Side-chain replacements in a nanobody designed against a TNase-like domain protein

The target is a TNase-like domain-containing protein from Chloroflexota.

Target sequence: MSLFIISALLVSCNDSDLVDLNLKESLDFNQIYFVERVIDGDTIELKNGDIVRYLDIDTPETVHPSKPIECFGYQASEKNKTLVEGEQVGLQVHHTTPRDKYGRVLAYVYVYRSLGDSVLVNAELVQGGFARFNDYGNPGVLSGELEELEQKAQIESVGLWGKCN

Starting nanobody, numbered sequentially like the target: QVQLVESGGGLVQPGGSLRLSCVDSRSILNVLQMNWYRQAPGKERELVAALYPGDYEKYADSVKGRFTISRDNAKNTVYLQMRDLKPEDTAVYYCNLKLAIPRDGDPWGQGTQVTVSS

A model of the two together, with the target as the first chain:
Amino acid sequence: MSLFIISALLVSCNDSDLVDLNLKESLDFNQIYFVERVIDGDTIELKNGDIVRYLDIDTPETVHPSKPIECFGYQASEKNKTLVEGEQVGLQVHHTTPRDKYGRVLAYVYVYRSLGDSVLVNAELVQGGFARFNDYGNPGVLSGELEELEQKAQIESVGLWGKCN
Amino acid sequence: QVQLVESGGGLVQPGGSLRLSCVDSRSILNVLQMNWYRQAPGKERELVAALYPGDYEKYADSVKGRFTISRDNAKNTVYLQMRDLKPEDTAVYYCNLKLAIPRDGDPWGQGTQVTVSS
């Protein structure tokens, strides 16, 4: 009776300190996620298949099937790639509306590169003039701060505020 | 005046434990990260533990596995639980809150002394 149980040894080659994203755990907003790809300047896909829409901001459109590419949209998309592509991110989802009507996760996105090297992606995009502040009437906890960053970017004419009319 | 108050330090034998506390009267909900630094005599201040939004934790290699950072938002308090303390952990420990949106520099508290000695 030499039935071999294929087992699978499986497995997986994962970092020892991180949640194994290949098992597709239920969404846990206190965990680290891996970015699979950048979709647009304010939108990414995680390895677990979720789409994250950046909370309280709006970048110029580049990939909408029925809209033209907006001024600074490519620059915003490229900046987003520079910040998050290939990185691990933490999410702070909206406290009452964690997903929009399309099922996208609404979140502030944090990149943690090394001890003490952290970035709030939403703020970096606004501060650099790659994104506008827009809470869509449903503000997150940093909405006021992001609006203030936008005002500074406008005054200093950075990014889209200096290049687009 | 002083908005960060560290406490919980003291003299402890090697292998002992201490829990440091940092209380900030400001809300910690708008904080990008909460940090514990330490500074030994004659050395530069070094970051030893950081707590990020989503409660993600990172540590310096020298303390990994022995120190744990945590928070209690209801008390506006950040903790550093230190276990298996060694003489090289002797230092003044400071907490520091990095805001999600940058402003003027973050003030330092007076710190709390930890001394690990026989």

All structures are computed, and effects on binding are inferred from these models rather than measured.

The first mutant, Leu32 to Lys with Lys98 to Phe, ranks far worse than the starting nanobody. Leu32 in CDR1 originally lies against target Tyr110, while Lys98 in CDR3 only grazes target Gly116 and Ser118. The mutant cannot be placed reliably on the target. A charge at a hydrophobic contact is a plausible cause, although either replacement could be responsible.

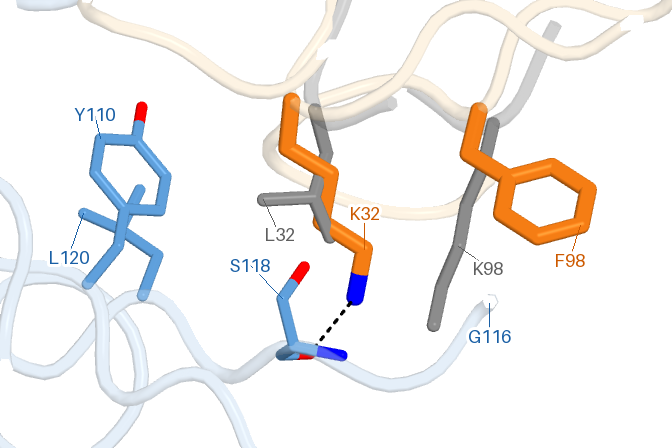
Leu32 to Lys and Lys98 to Phe near target Tyr110, Gly116 and Ser118, with old side chains gray, new ones orange and target residues blue. Each close-up shows one of several predicted models, with close polar atoms joined by dashes; the text goes by what most predictions agree on, which may be fewer bonds.

Combining Gln33 to Met, Tyr52 to Phe and Ala100 to Leu is predicted to be damaging. Gln33 hydrogen-bonds to target Ser118, Tyr52 in CDR2 to the backbone of target Gly116, and Ala100 touches target Leu142. The replacements remove both polar groups and enlarge a small contact residue, and no dependable binding mode emerges.

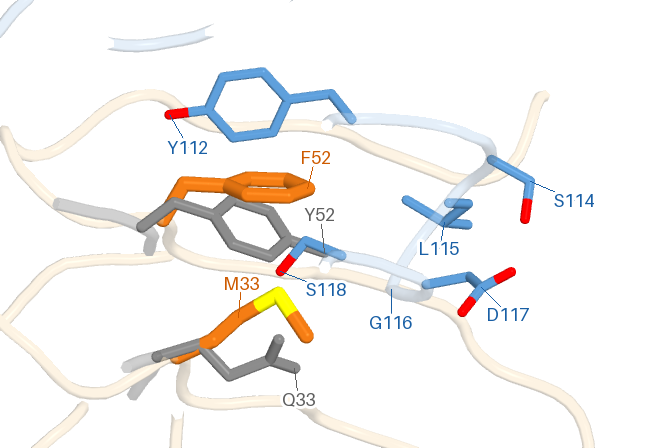
Tyr52 to Phe and Gln33 to Met beside target Tyr112, Gly116 and Ser118.

Gln33 to Glu with Gly54 to Asn ranks about level with the start. Glu33 keeps the hydrogen bond to target Ser118 and also reaches its backbone, and Asn54 bonds to target Tyr112. The loss of the bond from binder Tyr52 to target Gly116 may offset these gains. Neither replacement is retained.

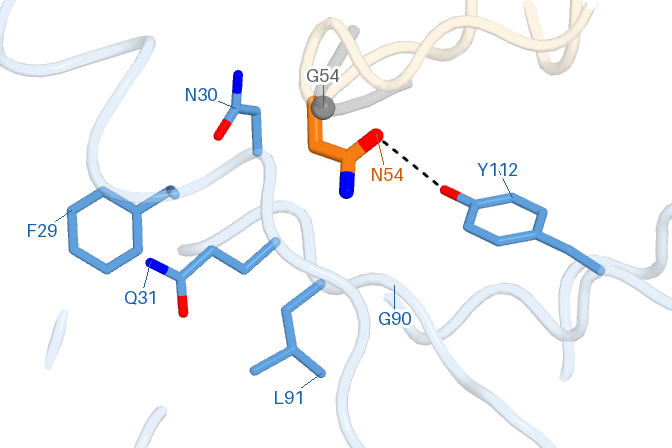
Gly54 to Asn near target Phe29, Asn30 and Tyr112.

The mutant carrying Tyr52 to Leu, Pro53 to Asp and Pro102 to Leu underperforms severely in silico. Tyr52 and Pro53 normally cover target Tyr112 and Tyr110, respectively, whereas Pro102 is peripheral. With no credible complex to inspect, the cause is uncertain, but a carboxylate may sit poorly against the aromatic patch.

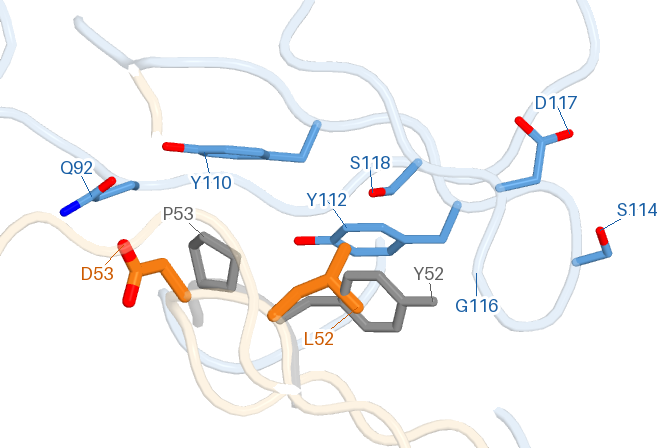
Tyr52 to Leu and Pro53 to Asp, laid onto the earlier pose, near target Tyr110 and Tyr112.

Pro53 to Arg, Tyr56 to Asp and Ile101 to Tyr together rank far worse. All alter packing residues: Pro53 meets target Tyr110, Tyr56 meets target Ile32 and Tyr112, and Ile101 meets Glu145 and Leu149 on a target helix. The new charges or the bulkier ring could explain why the placement becomes unreliable.

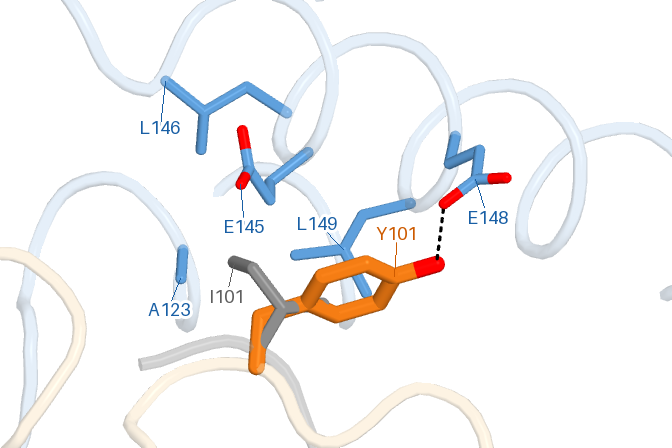
Ile101 to Tyr beside target Glu145, Leu146 and Leu149.

A mutant with Gln33 to Glu, Pro53 to Val and Arg103 to Asn outperforms the start in silico and becomes the working design. Glu33 bonds to and rests against target Ser118. Val53 moves from target Tyr110 to Phe29 while preserving the backbone bond to Tyr112, and Asn103 merely brushes target Lys152. The nanobody shifts, adding contacts from its Leu32 to target Ser118 and Val119 and from its Lys58 to target Ser114. This broader fit may underlie the gain.

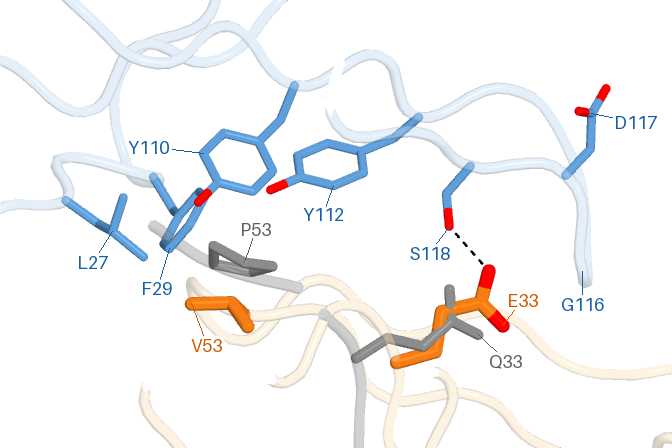
Pro53 to Val and Gln33 to Glu with target Phe29, Tyr110, Tyr112 and Ser118.

On this background, Tyr52 to Phe with Ile101 to Leu is predicted to be highly damaging. The Tyr52 hydroxyl has been bonding to the backbone of target Ser114 and Gly116, and Ile101 has been nestling among target Leu120, Leu142, Leu146 and Leu149. Although both replacements are conservative, no convincing complex results. The ring may fit poorly without its hydroxyl, or the site at 101 may prefer a β-branched residue.

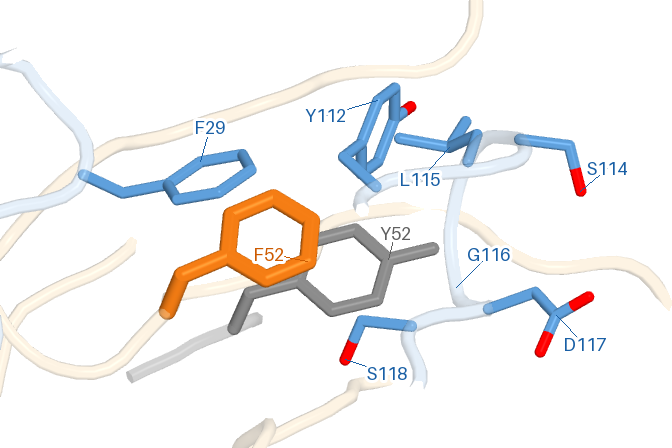
Tyr52 to Phe near target Tyr112, Ser114 and Gly116.

Leu32 to Val, Tyr52 to Leu and Val53 to Ile jointly rank worse than the working design. Val32 hardly reaches target Tyr110 and Ser118, which leucine covers. Leu52 retains target Tyr112 but cannot make the tyrosine's hydrogen bonds, and Ile53 trades target Phe29 for Tyr110 as the pose moves. Thinner packing at position 32 is one likely contributor.

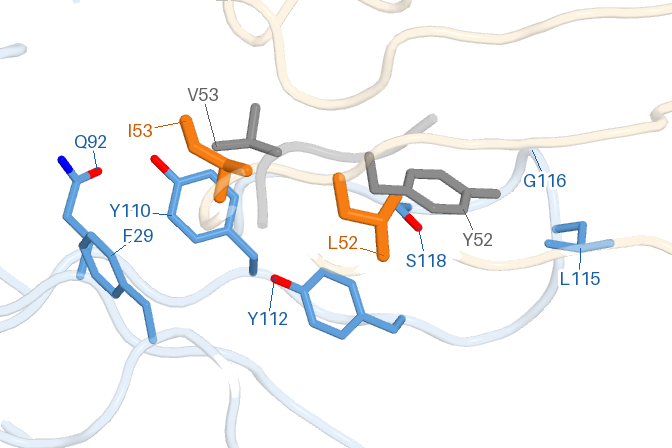
Val53 to Ile and Tyr52 to Leu near target Phe29, Tyr110 and Tyr112.

Pairing Leu32 to Gly with Asn103 to Phe also underperforms in silico. Glycine gives up nearly all of leucine's contact with target Tyr110, Ser118 and Val119. Phe103 finds target Leu149, and the repositioned binder Val31 meets target Gln92 and Leu142, but these additions apparently do not compensate.

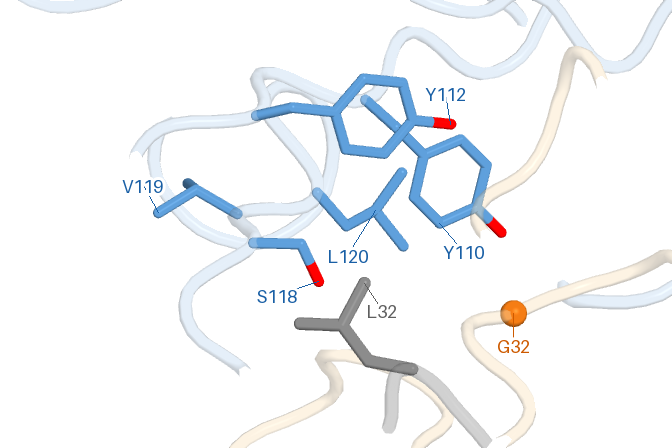
Leu32 to Gly opposite target Tyr110, Ser118 and Val119.

Tyr52 to Leu, Lys58 to Met and Ile101 to Val together rank far better, and all pass into the working design. Leu52 again touches only target Tyr112, so the tyrosine's hydrogen bonds are dispensable here. Met58 gives up lysine's bond to the target Arg113 backbone but adds Tyr112 to its contacts with Ser114 and Leu115. Val101 releases target Leu120 while holding Leu142, Glu145, Leu146 and Leu149. The pose adjusts, perhaps allowing a closer hydrophobic fit, though no single replacement can be credited.

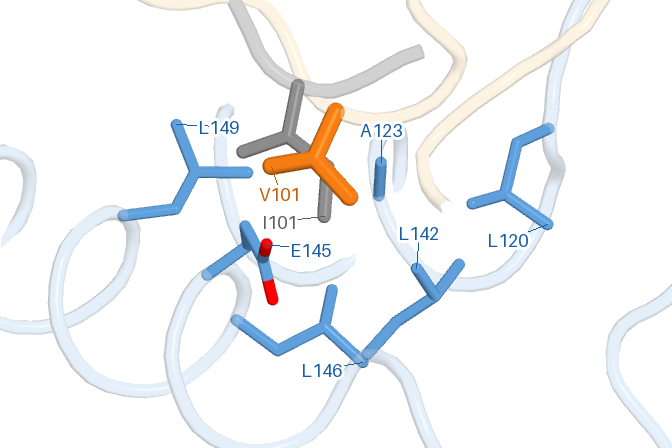
Ile101 to Val among target Leu142, Glu145, Leu146 and Leu149.

The combination of Asn30 to Val, Gly54 to Ser and Tyr59 to Phe is predicted to be strongly damaging. Local contacts explain little: Val30 still meets target Leu142 and Glu145, and positions 54 and 59 remain marginal. The nanobody does move, however, separating its Leu32 from target Ser118 and its Met58 from target Ser114, and breaking the backbone bond between its Val53 and target Tyr112.

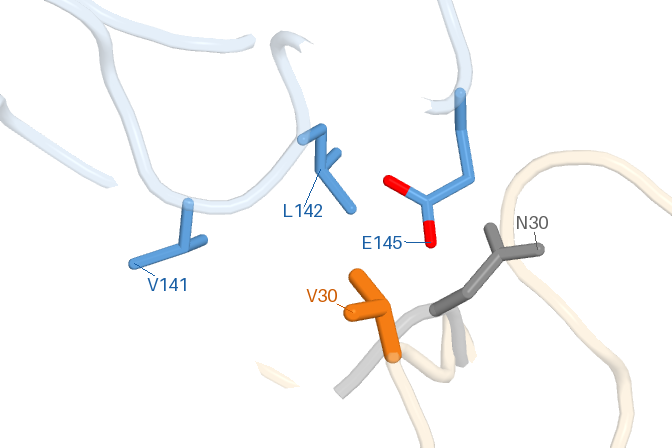
Asn30 to Val in the binder, beside target Val141, Leu142 and Glu145.

Gly54 to Leu with Asp55 to Gly is predicted to be advantageous, and the working design takes both. Where Gly54 offers almost no contact, leucine lies against target Gly90 and Tyr110, plausibly covering vacant nonpolar surface. Position 55 has no persistent partner before or after, though glycine may ease the turn. Binder Asn103 gains hydrogen bonds to target Glu148 and the Glu145 backbone, while Val53 loses its backbone bond to target Tyr112.

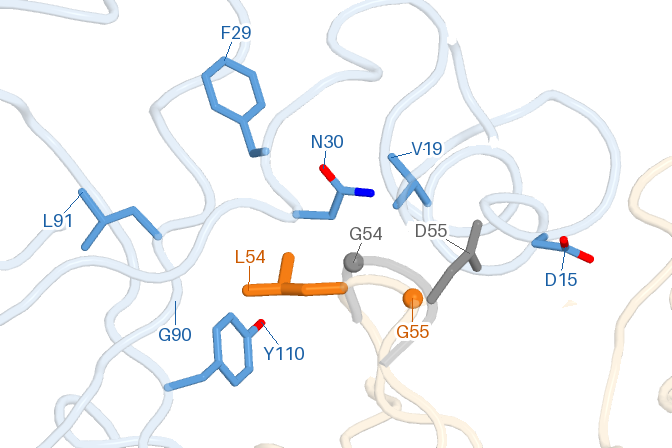
Gly54 to Leu and Asp55 to Gly near target Gly90, Leu91 and Tyr110, with the old binder laid onto the new pose.

With Leu29 to His, Glu33 to Gln and Ala50 to Trp, the nanobody ranks far worse. His29 gains a hydrogen bond to target Glu145, but Gln33 lacks glutamate's bond to target Ser118, and Trp50 is scarcely more engaged with target Leu115 than alanine. Binder Met58 comes away from target Ser114 and Leu115. Since glutamine makes the Ser118 bond in the starting design, displacement by the large indole may be part of the problem.

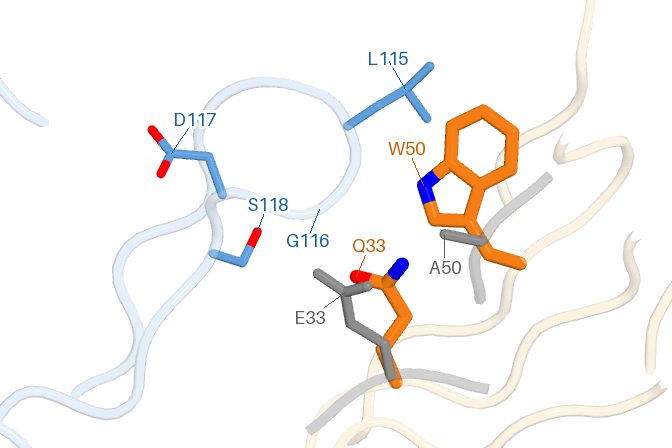
Glu33 to Gln and Ala50 to Trp near target Leu115, Gly116 and Ser118.

Tyr56 to Ser with Tyr59 to Asp underperforms the working design in silico. Tyr56 lies against target Asn30, Ile32 and Tyr112 and bonds to the backbone of the first two. In a shifted pose, serine instead bonds to the backbone of target Ile5, while position 59 stays peripheral. A small polar group seems a poor substitute for the ring at 56.

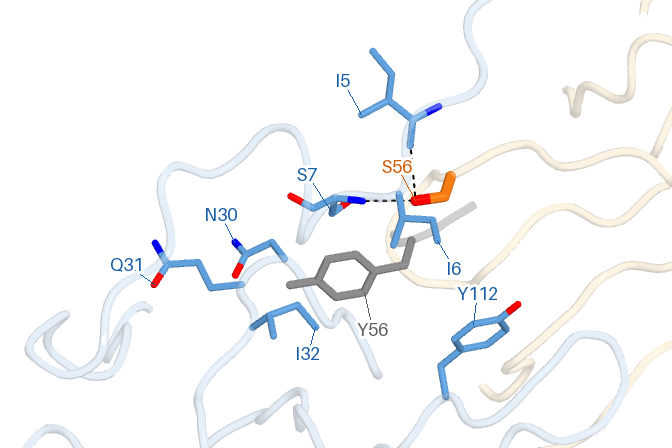
Tyr56 to Ser with target Ile5, Asn30, Ile32 and Tyr112.

Replacing Tyr56 with His and Val101 with Ala is predicted to be very damaging. His56 finds no lasting partner, and Ala101 keeps only target Leu149 of valine's contacts. The pose changes, and binder Asn103 loses its bonds to target Glu145 and Glu148. Both of these hydrophobic anchor points appear weakened.

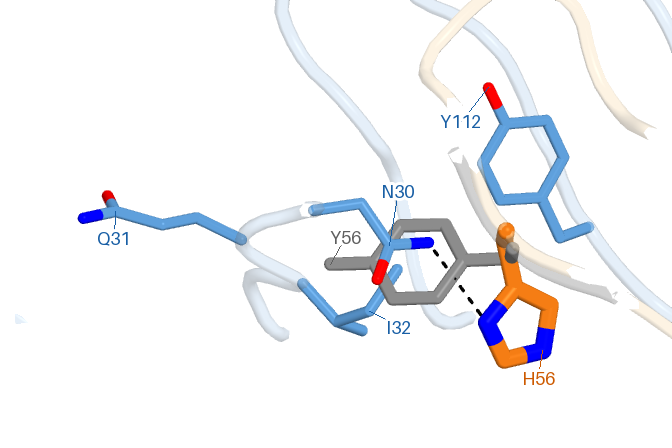
Tyr56 to His near target Asn30, Ile32 and Tyr112.

Met34 to His with Tyr56 to Phe ranks better and becomes the working design. Phe56 forfeits the hydroxyl's backbone bonds but stays against target Ile32 and Tyr112, suggesting that the hydrophobic ring is what matters. Position 34 makes no stable target contact as either residue, so the contacts do not account for the gain itself.

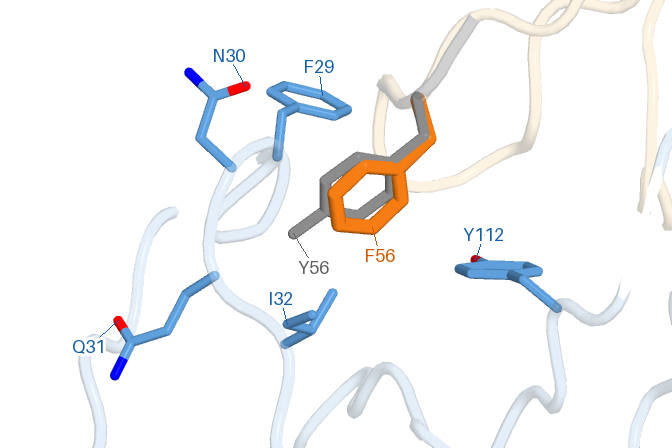
Tyr56 to Phe beside target Asn30, Ile32 and Tyr112.

Leu29 to Arg with Asp104 to Leu is predicted to be tolerated, with essentially no change in rank, and is not carried forward. Arg29 turns a glancing contact into a hydrogen bond with the target Val141 backbone, and Leu104, like aspartate, only skims target Lys152. Binder Asn103 loses its bonds to the target backbone at Glu145 and Leu149, so gains and losses may cancel.

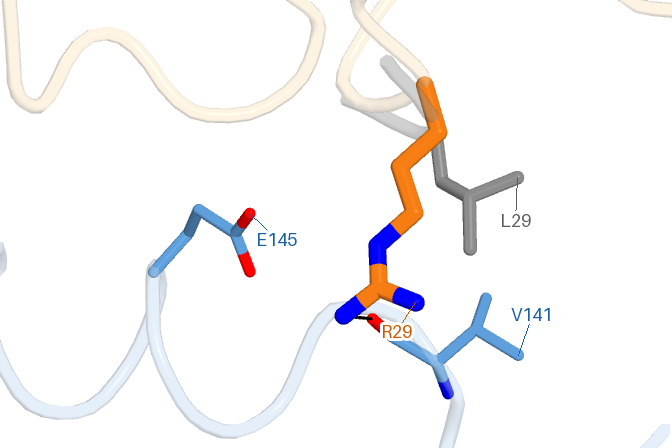
Leu29 to Arg near target Val141 and Glu145.

Val53 to Trp with Ala100 to Val underperforms by a wide margin in silico. Trp53 extends valine's contact with target Tyr110 to Gln92 and hydrogen-bonds to both, while Val100 adds target Glu145 to alanine's contact with Leu120. Yet the nanobody shifts, drawing its Leu32 off target Ser118 and Val119 and its Leu54 off target Leu91. The extra bulk probably disturbs the surrounding fit.

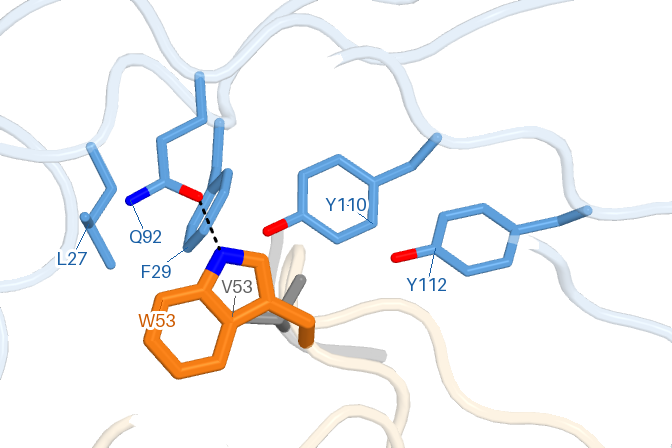
Val53 to Trp against target Gln92 and Tyr110.

The best design overall is the working design that acquired His34 and Phe56. It also carries Glu33, Leu52, Val53, Leu54, Gly55, Met58, Val101 and Asn103, ranks far better than the start, and has a confidently predicted interface.

Final sequence: QVQLVESGGGLVQPGGSLRLSCVDSRSILNVLEHNWYRQAPGKERELVAALLVLGFEMYADSVKGRFTISRDNAKNTVYLQMRDLKPEDTAVYYCNLKLAVPNDGDPWGQGTQVTVSS

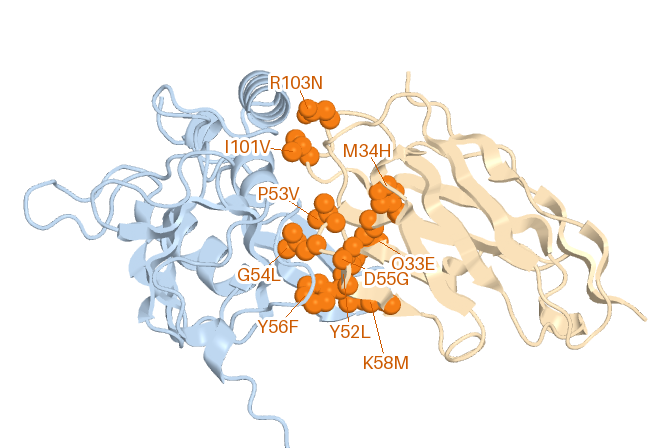
The final complex, with the target pale blue, the binder pale orange and side chains that differ from the start as orange spheres.

The predictions favor a largely hydrophobic CDR2 spread around target Tyr110 and Tyr112. Binder Leu52, Phe56 and Met58 gather at Tyr112, with Phe56 also reaching target Ile32 and Met58 reaching target Ser114 and Leu115. Compact Val53 meets target Tyr110, and Leu54 extends the coverage to target Gly90 and Leu91. In CDR1, the models favor leucine at 32 across target Tyr110, Ser118 and Val119, and a hydrogen-bonding residue at 33, here glutamate, for target Ser118. In CDR3, they favor a small alanine at 100 against target Leu120, a β-branched valine at 101 among target Leu142, Leu146 and Leu149, and a polar asparagine at 103 that bonds to target Glu148 and the neighboring backbone.

The predictions disfavor mutants with a shorter or charged residue at 32, charge or added bulk at 53, serine, histidine or aspartate at 56, a larger residue at 100, or alanine, leucine or tyrosine at 101. Every mutant changes several positions, so these preferences are inferences. Taken together, they favor nonpolar side chains of the right size over extra hydrogen bonds that come with a loss of neighboring packing.